Scientist: The target is an immunity protein 63 domain-containing protein, with this sequence: MSKIVEAVNVMISNQDKIDSTYQGIYEPEVFFRYDKKHNWSILRNDAGDFYLHYYPAKYKVEDLASWPEEAWHEFRGMVSYNSKDLGTKEAKDSLRELYTVVKEKVFGMDDVLADIIKSDATW

The starting design is a 69-residue minibinder: SEELRRLARELRAKIFELERRGLVDRAVVRLYFVQLNQLKDMIKEGEYSDEYIREEIEAVRAKVDEFLQ

Folding the sequences together gives this model.
Amino acid sequence: MSKIVEAVNVMISNQDKIDSTYQGIYEPEVFFRYDKKHNWSILRNDAGDFYLHYYPAKYKVEDLASWPEEAWHEFRGMVSYNSKDLGTKEAKDSLRELYTVVKEKVFGMDDVLADIIKSDATW
Amino acid sequence: SEELRRLARELRAKIFELERRGLVDRAVVRLYFVQLNQLKDMIKEGEYSDEYIREEIEAVRAKVDEFLQ
């Protein structure tokens, strides 16, 4: 198991540390911060492959999420992982799960689901 | 070297063509620009051999060419 897949699984298991989630200008892409220090974006392309990007700590994910396309032409320091190059079902499944987690946080689904669950438990 | 700088300029033009034609996702275009910029830094700094850098440029170009056909 590659170190990036292990790290992705840790983030999935510690979802309370996923904060500062933002919808990117490019609709398939969402930005998030992990543990108040690790800046990421994750997307699913039209072919169903997942991309996970890592960004230098000096940036804020809110700012990155708002950057127009031309702002990226001279950008340096991004590290990219993708499910196709990683090449395992495990890697793709882990990236898919992380994508789902982050997407749900962007839409506030944790609060919605918790509210629905509470309403069933009350009389 | 001048040859490496020429190859990097040619690759940059191809990446702009991907972007202009909309052939891949915008975040994937971003990846290719970042890879190119790292290669340009390697050319400037001279830490790696010209052959290693050439191989890396050509690897990125091959991936870009698959989309340009």

Where do they meet?

Colleague: The binder's second helix lies against target strands bearing Leu43, Tyr51 and Tyr55, and along the target's helix and loop from Glu69 to Met78. Its first helix reaches target His73 and Glu74. The structures, and every verdict on whether binding rises, falls or holds, are computed rather than measured. Each design is compared with the best so far, the reference.

Scientist: Any binding penalty from changing the binder's arginine 30 to tyrosine?

Colleague: Yes, a large predicted penalty. Arg30, on the second helix, forms a salt bridge with target Glu29, hydrogen bonds to target Tyr55 and rests against target Trp72 and Met78. The tyrosine design cannot be placed reliably, but a rigid, neutral ring is plausibly a poor substitute for a flexible chain with a positive tip.

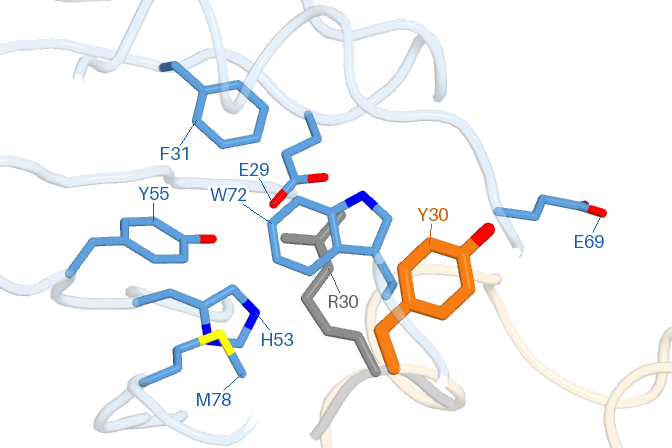
Arginine 30 to tyrosine, with the old side chain gray, the new one orange and target residues, including Glu29, Tyr55 and Trp72, blue. Only one of the repeated predictions is pictured each time, with dashes for its possible hydrogen bonds; a bond that most other predictions lack is treated as absent in the text.

Scientist: Say whether asparagine 37 to aspartate raises binding.

Colleague: It doesn't; predicted binding falls steeply. Asn37, further along that helix, hydrogen bonds to the backbone of target His73 and Phe75 and touches target Glu74 and Arg76. The new pose is uncertain. Aspartate has nearly the same shape, so the likely trouble is losing the amide's hydrogen bond donor, or adding negative charge near target Glu74.

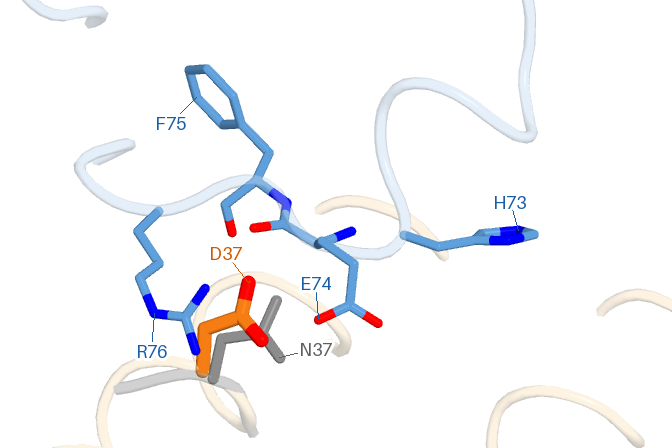
Asparagine 37 to aspartate, laid onto the reference pose beside target His73 through Arg76.

Scientist: How does binding shift, if at all, with arginine 30 to glutamine?

Colleague: It shifts downward in the prediction, and no dependable pose emerges. Glutamine is polar, but shorter and uncharged, so it cannot reproduce the salt bridge to target Glu29.

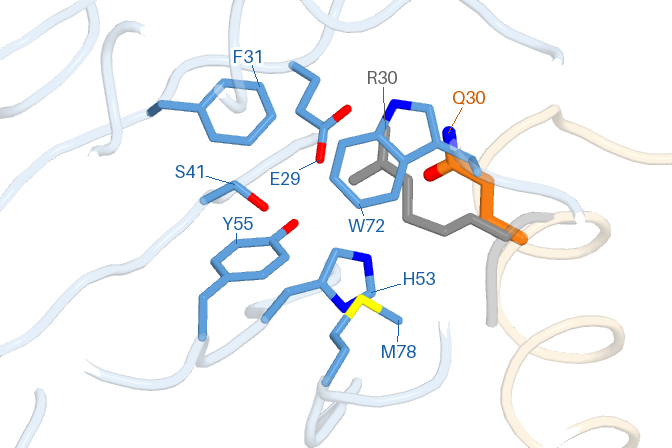
Arginine 30 to glutamine, near target Glu29, Tyr55 and Met78.

Scientist: Any penalty from asparagine 37 to phenylalanine?

Colleague: Yes, a heavy one is predicted. The new contacts are unclear, but a phenyl ring cannot supply asparagine's hydrogen bonds to the target backbone, and it may crowd the loop.

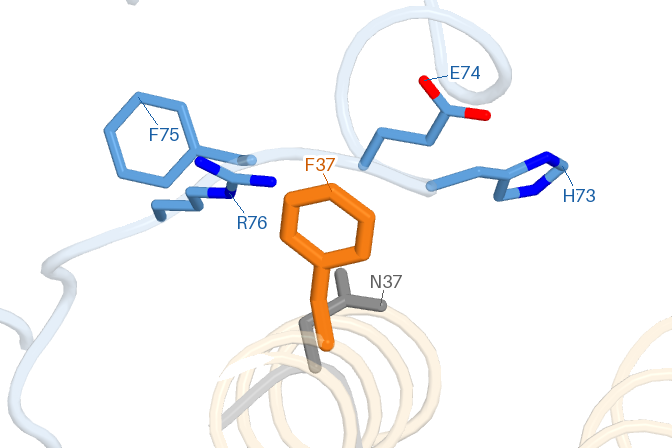
Asparagine 37 to phenylalanine, with target His73, Glu74, Phe75 and Arg76.

Scientist: Say whether glutamine 38 to glutamate raises binding.

Colleague: It does, as modelled. Gln38, on the second helix, only grazes target Gly77 and Met78, whereas glutamate hydrogen bonds to the Gly77 backbone. A carboxylate is a good acceptor for a backbone NH, which may explain the gain. This design becomes the reference.

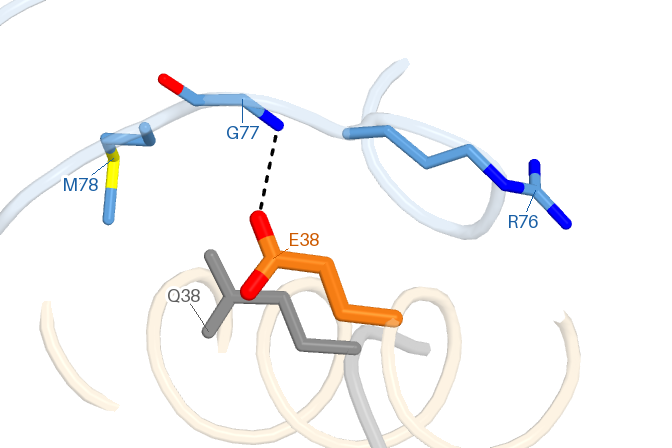
Glutamine 38 to glutamate, beside target Arg76, Gly77 and Met78.

Scientist: Could you tell me how binding shifts with arginine 30 to lysine?

Colleague: Predicted binding goes down. Lysine keeps the salt bridge to target Glu29, the hydrogen bond to target Tyr55 and the contact with target Trp72 and Met78, so the contacts don't explain the drop. Arginine's broad, flat guanidinium group may fit better than a compact amine.

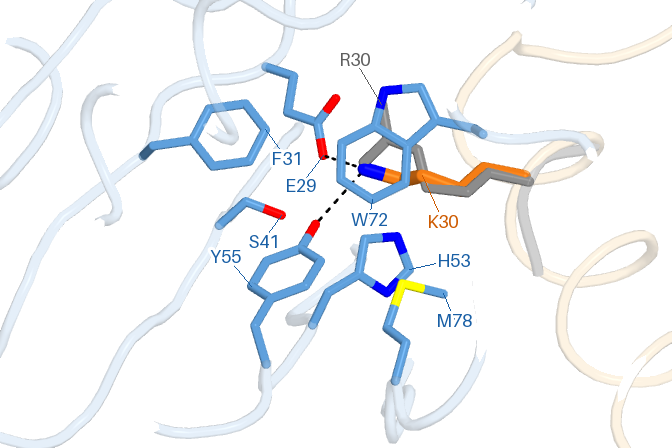
Arginine 30 to lysine, among target Glu29, Tyr55, Trp72 and Met78.

Scientist: Any cost to binding from valine 34 to phenylalanine?

Colleague: Yes, a large computed cost. Val34 sits midway along the second helix, against target Phe75 and Met78. The phenylalanine design has no trustworthy placement; I suspect there is too little room for a ring so close to the target loop.

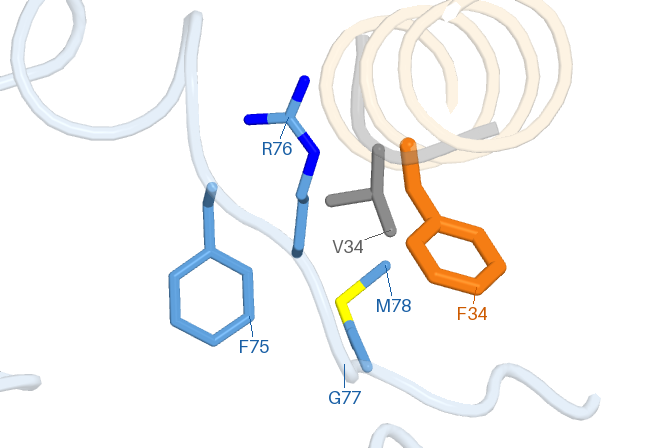
Valine 34 to phenylalanine, facing target Phe75 through Met78.

Scientist: Does arginine 30 to isoleucine raise binding?

Colleague: No, it is predicted to lower it sharply. Isoleucine still touches target Trp72 and Met78 but gives up the polar links to target Glu29 and Tyr55. Binder Asp25 also loses its hydrogen bond to target Tyr26, and target Tyr51 meets binder Ala27 and Leu31 in place of Val28. Nonpolar contact alone seems insufficient here.

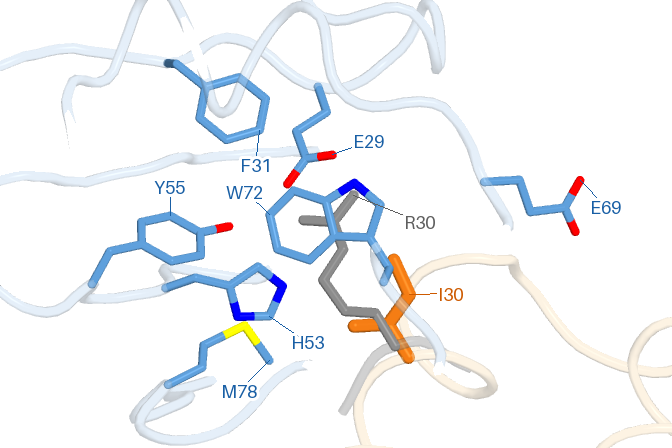
Arginine 30 to isoleucine, with target Glu29, Tyr55, Trp72 and Met78.

Scientist: Which way does binding move, if at all, with valine 34 to serine?

Colleague: Upward, by the prediction. Serine keeps valine's contact with target Phe75 and adds hydrogen bonds to the backbone of target Gly77 and Met78. Its small hydroxyl appears to satisfy polar groups that valine can only cover. Although binder Arg30 loses its hydrogen bond to target Tyr55, this is the new reference, carrying Ser34 and Glu38.

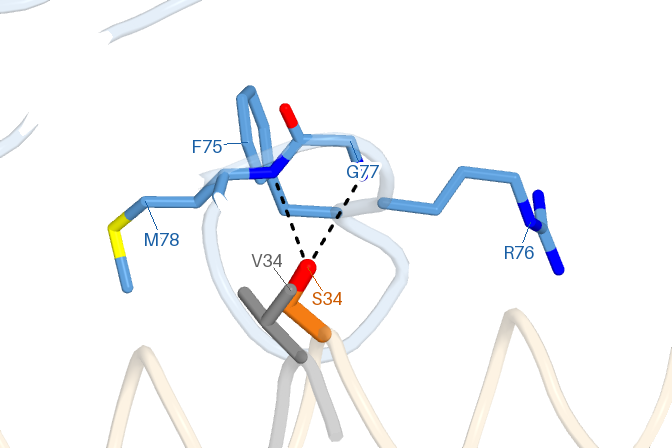
Valine 34 to serine, beside target Phe75, Gly77 and Met78.

Scientist: Any penalty from arginine 30 to methionine?

Colleague: Yes, a severe predicted penalty. In this reference, Arg30 forms salt bridges with both Glu29 and Glu69 of the target. Methionine is long and flexible but has no charge to offer either, a likely cause, though its pose is unresolved.

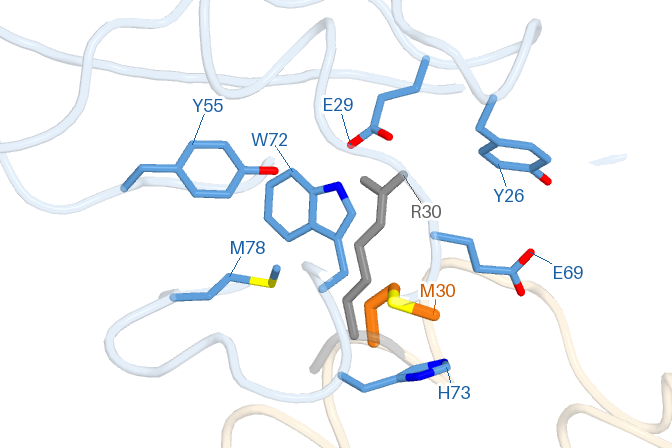
Arginine 30 to methionine, near target Glu29, Glu69 and Trp72.

Scientist: Say whether alanine 27 to leucine raises binding.

Colleague: It doesn't; modelled binding is far weaker. Ala27, early in the second helix, touches target Leu43. Leucine also reaches target Tyr26, Glu29 and His53, but binder Asp25 leaves target Tyr26 for a hydrogen bond to target Asn45, and binder Ser34 loses contact with target Phe75. The added bulk may push the helix out of its seat.

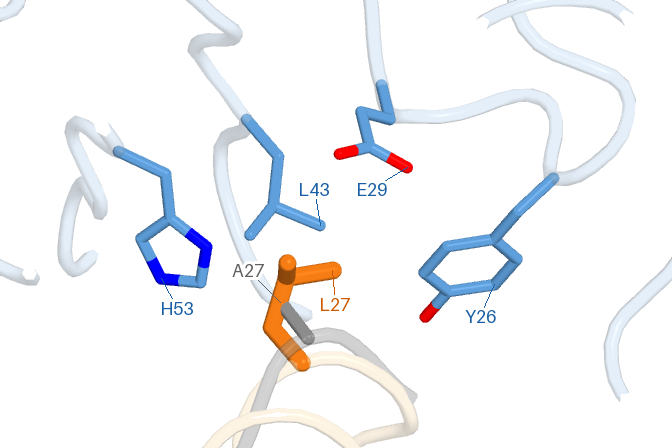
Alanine 27 to leucine, among target Tyr26, Glu29, Leu43 and His53.

Scientist: How does binding shift, if at all, with alanine 27 to threonine?

Colleague: It shifts strongly upward in the prediction. Threonine keeps the contact with target Leu43, adds target Tyr26 and His53, and hydrogen bonds to that histidine. It seems to fill the space without leucine's crowding while giving the histidine a polar partner. Thr27 joins Ser34 and Glu38 in the reference.

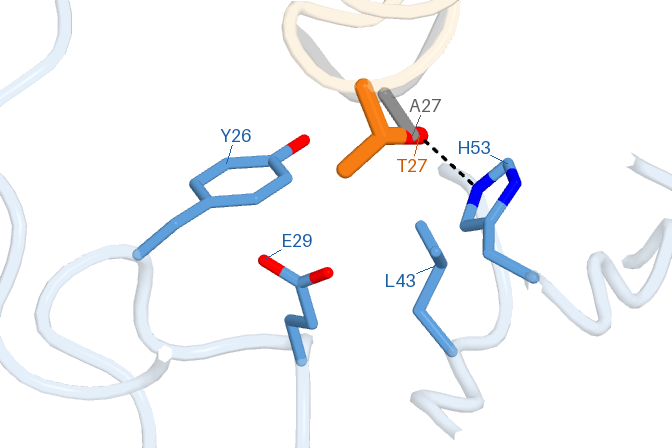
Alanine 27 to threonine, with target Tyr26, Leu43 and His53.

Scientist: On this reference, any penalty from arginine 30 to isoleucine?

Colleague: Yes, again a large one is predicted. Contact with target Trp72 and Met78 survives, but the salt bridges to target Glu29 and Glu69 go. Binder Glu19 now touches target Glu69, and binder Asp25 gains a hydrogen bond to target Asn45 while lying less closely against target Tyr26. The gains at other positions apparently cannot replace the arginine.

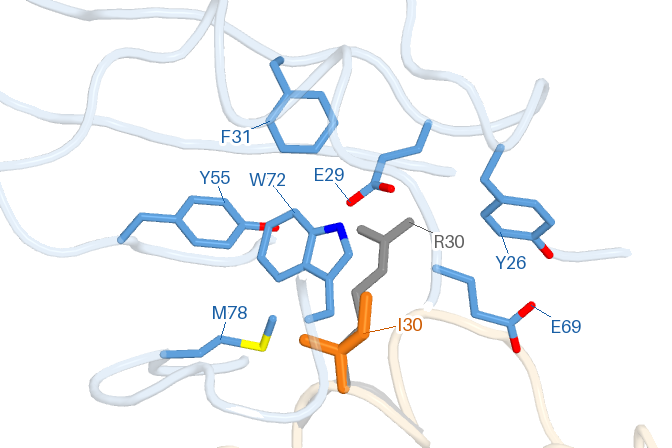
Arginine 30 to isoleucine, beside target Glu29, Glu69, Trp72 and Met78.

Scientist: Say whether leucine 31 to phenylalanine raises binding.

Colleague: It doesn't; predicted binding is about flat. From the second helix, either side chain lies against target Met78 and Ser80. There seems to be room for the ring, but it finds no new partner.

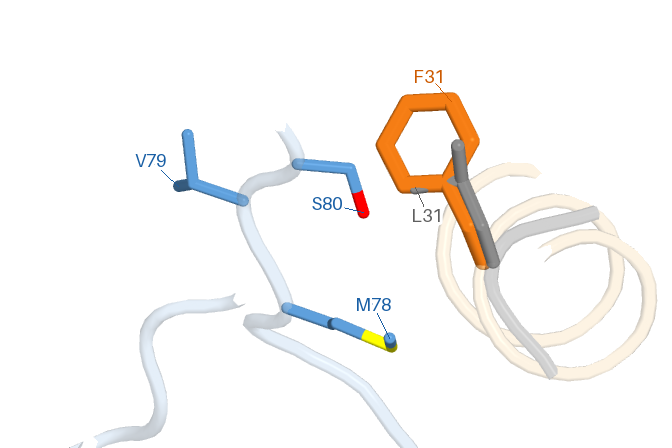
Leucine 31 to phenylalanine, alongside target Met78, Val79 and Ser80.

Scientist: Can you tell me how binding responds to asparagine 37 to tyrosine?

Colleague: It is expected to drop a long way. Tyrosine touches target His73, Glu74 and Arg76 but lacks asparagine's backbone hydrogen bonds. Binder Arg12 also loses its salt bridge to target Glu74, and binder Ser34 its contact with target Phe75. Binder Glu19 is no longer near the like-charged target Glu69, but any relief seems outweighed. As with aspartate and phenylalanine, the missing amide is the likely problem.

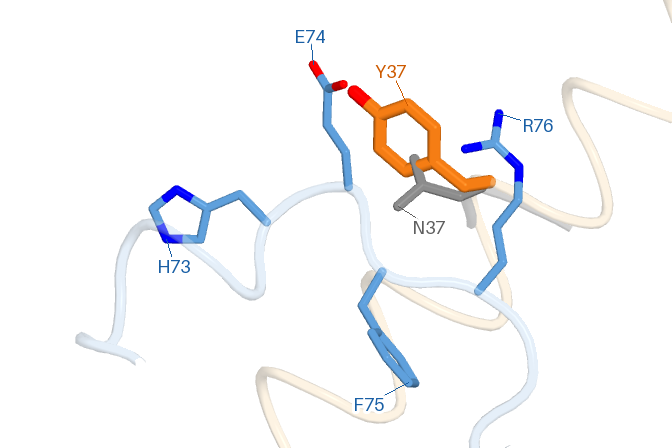
Asparagine 37 to tyrosine, facing target His73 through Arg76.

Scientist: Any binding penalty from arginine 12 to lysine?

Colleague: Essentially none is predicted, and no bonus either. Arg12, on the first helix, forms a salt bridge with target Glu74, which lysine hardly reaches. That pairing may be worth little, as is common when water competes for charged groups.

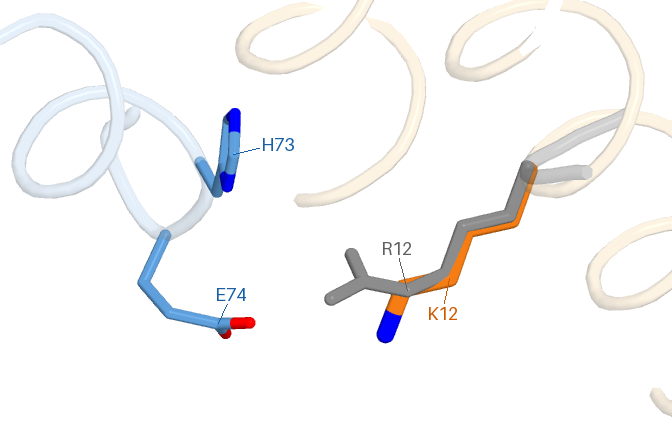
Arginine 12 to lysine, near target His73 and Glu74.

Scientist: Does leucine 31 to methionine raise binding?

Colleague: No, computed binding stays about level. Methionine covers target Met78 and Ser80, as leucine and phenylalanine do, suggesting that this patch accepts nonpolar side chains of several shapes. The reference keeps leucine.

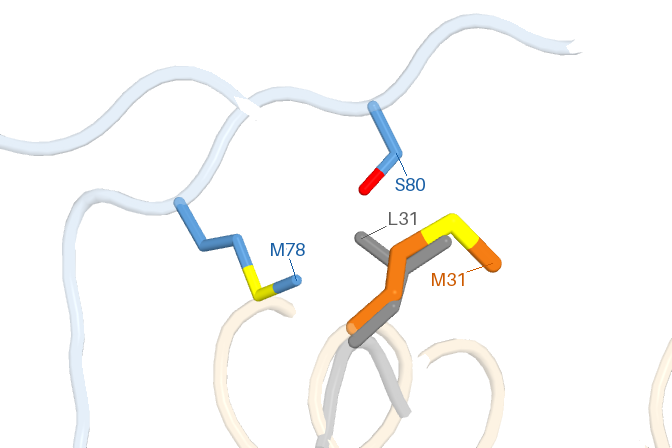
Leucine 31 to methionine, with target Met78 and Ser80.

Scientist: How does binding shift, if at all, with arginine 26 to proline?

Colleague: It hardly shifts in the prediction. Binder Arg26 leans on target Tyr26 and forms a salt bridge with target Glu69; proline keeps only the tyrosine contact. The position is at the start of the second helix, where proline is often tolerated, and this salt bridge looks dispensable.

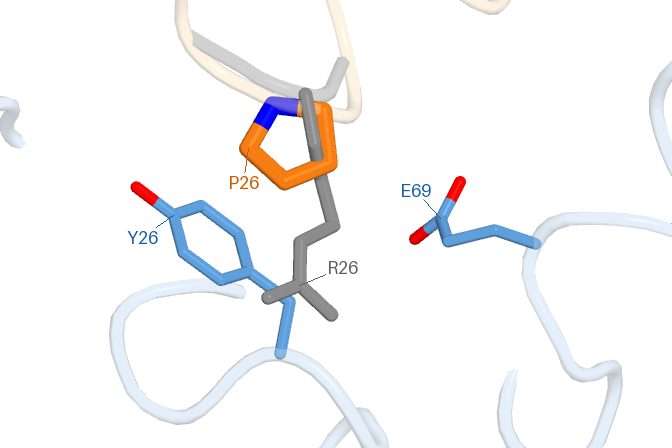
Arginine 26 to proline, beside target Tyr26 and Glu69.

Scientist: Any penalty from arginine 12 to leucine?

Colleague: None to speak of in the prediction, nor a bonus. Leucine gives up the salt bridge to target Glu74 and makes no lasting contact with the target. Binder Glu19 is also no longer close to target Glu69, which might offset a loss, but taken with lysine, the result suggests position 12 contributes little.

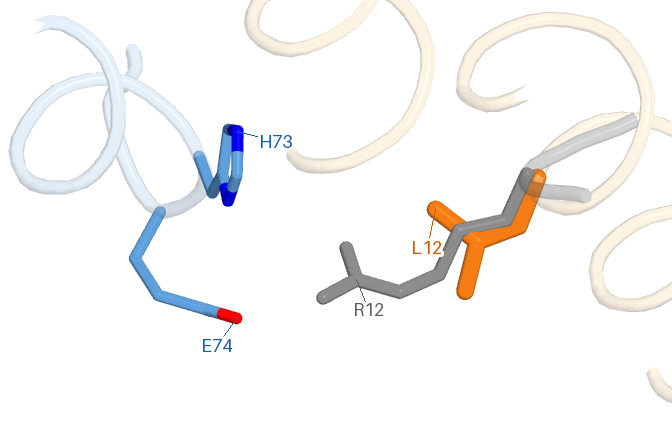
Arginine 12 to leucine, with target His73 and Glu74.

Scientist: Which design comes out best overall?

Colleague: The one combining alanine 27 to threonine, valine 34 to serine and glutamine 38 to glutamate. It is predicted to bind far better than the start, and its interface is modelled with confidence.

Its sequence is: SEELRRLARELRAKIFELERRGLVDRTVVRLYFSQLNELKDMIKEGEYSDEYIREEIEAVRAKVDEFLQ

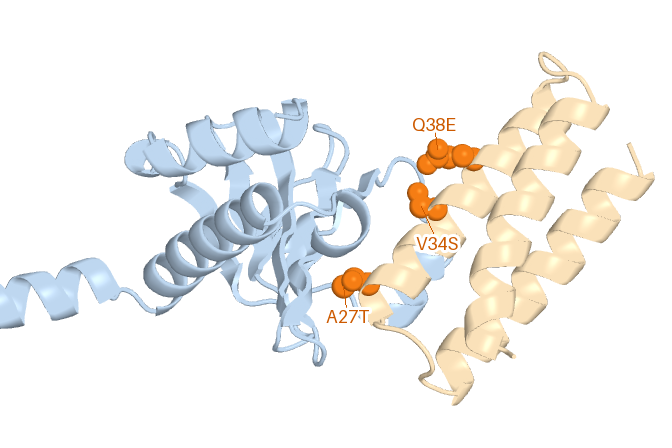
The whole final complex, with the target pale blue, the binder pale orange and the changed side chains, Thr27, Ser34 and Glu38, as orange spheres.

Scientist: So what does this target want from a binder?

Colleague: The predictions favor a second helix with closely fitted polar side chains. Binder position 30 calls for arginine, pairing with target Glu29 and Glu69 while lying against target Trp72 and Met78; even lysine falls short. Along the target backbone from His73 to Met78, they favor hydrogen bonding partners: serine at binder position 34, asparagine at 37 and glutamate at 38. At binder position 27 they favor threonine, compact and able to bond to target His53.

There is more freedom at binder position 31, which takes leucine, methionine or phenylalanine, and at 12 and 26, which can each lose a salt bridge with little predicted effect. The predictions argue against replacing Arg30, putting an acid or an aromatic ring at 37, or adding bulk such as leucine at 27 or phenylalanine at 34.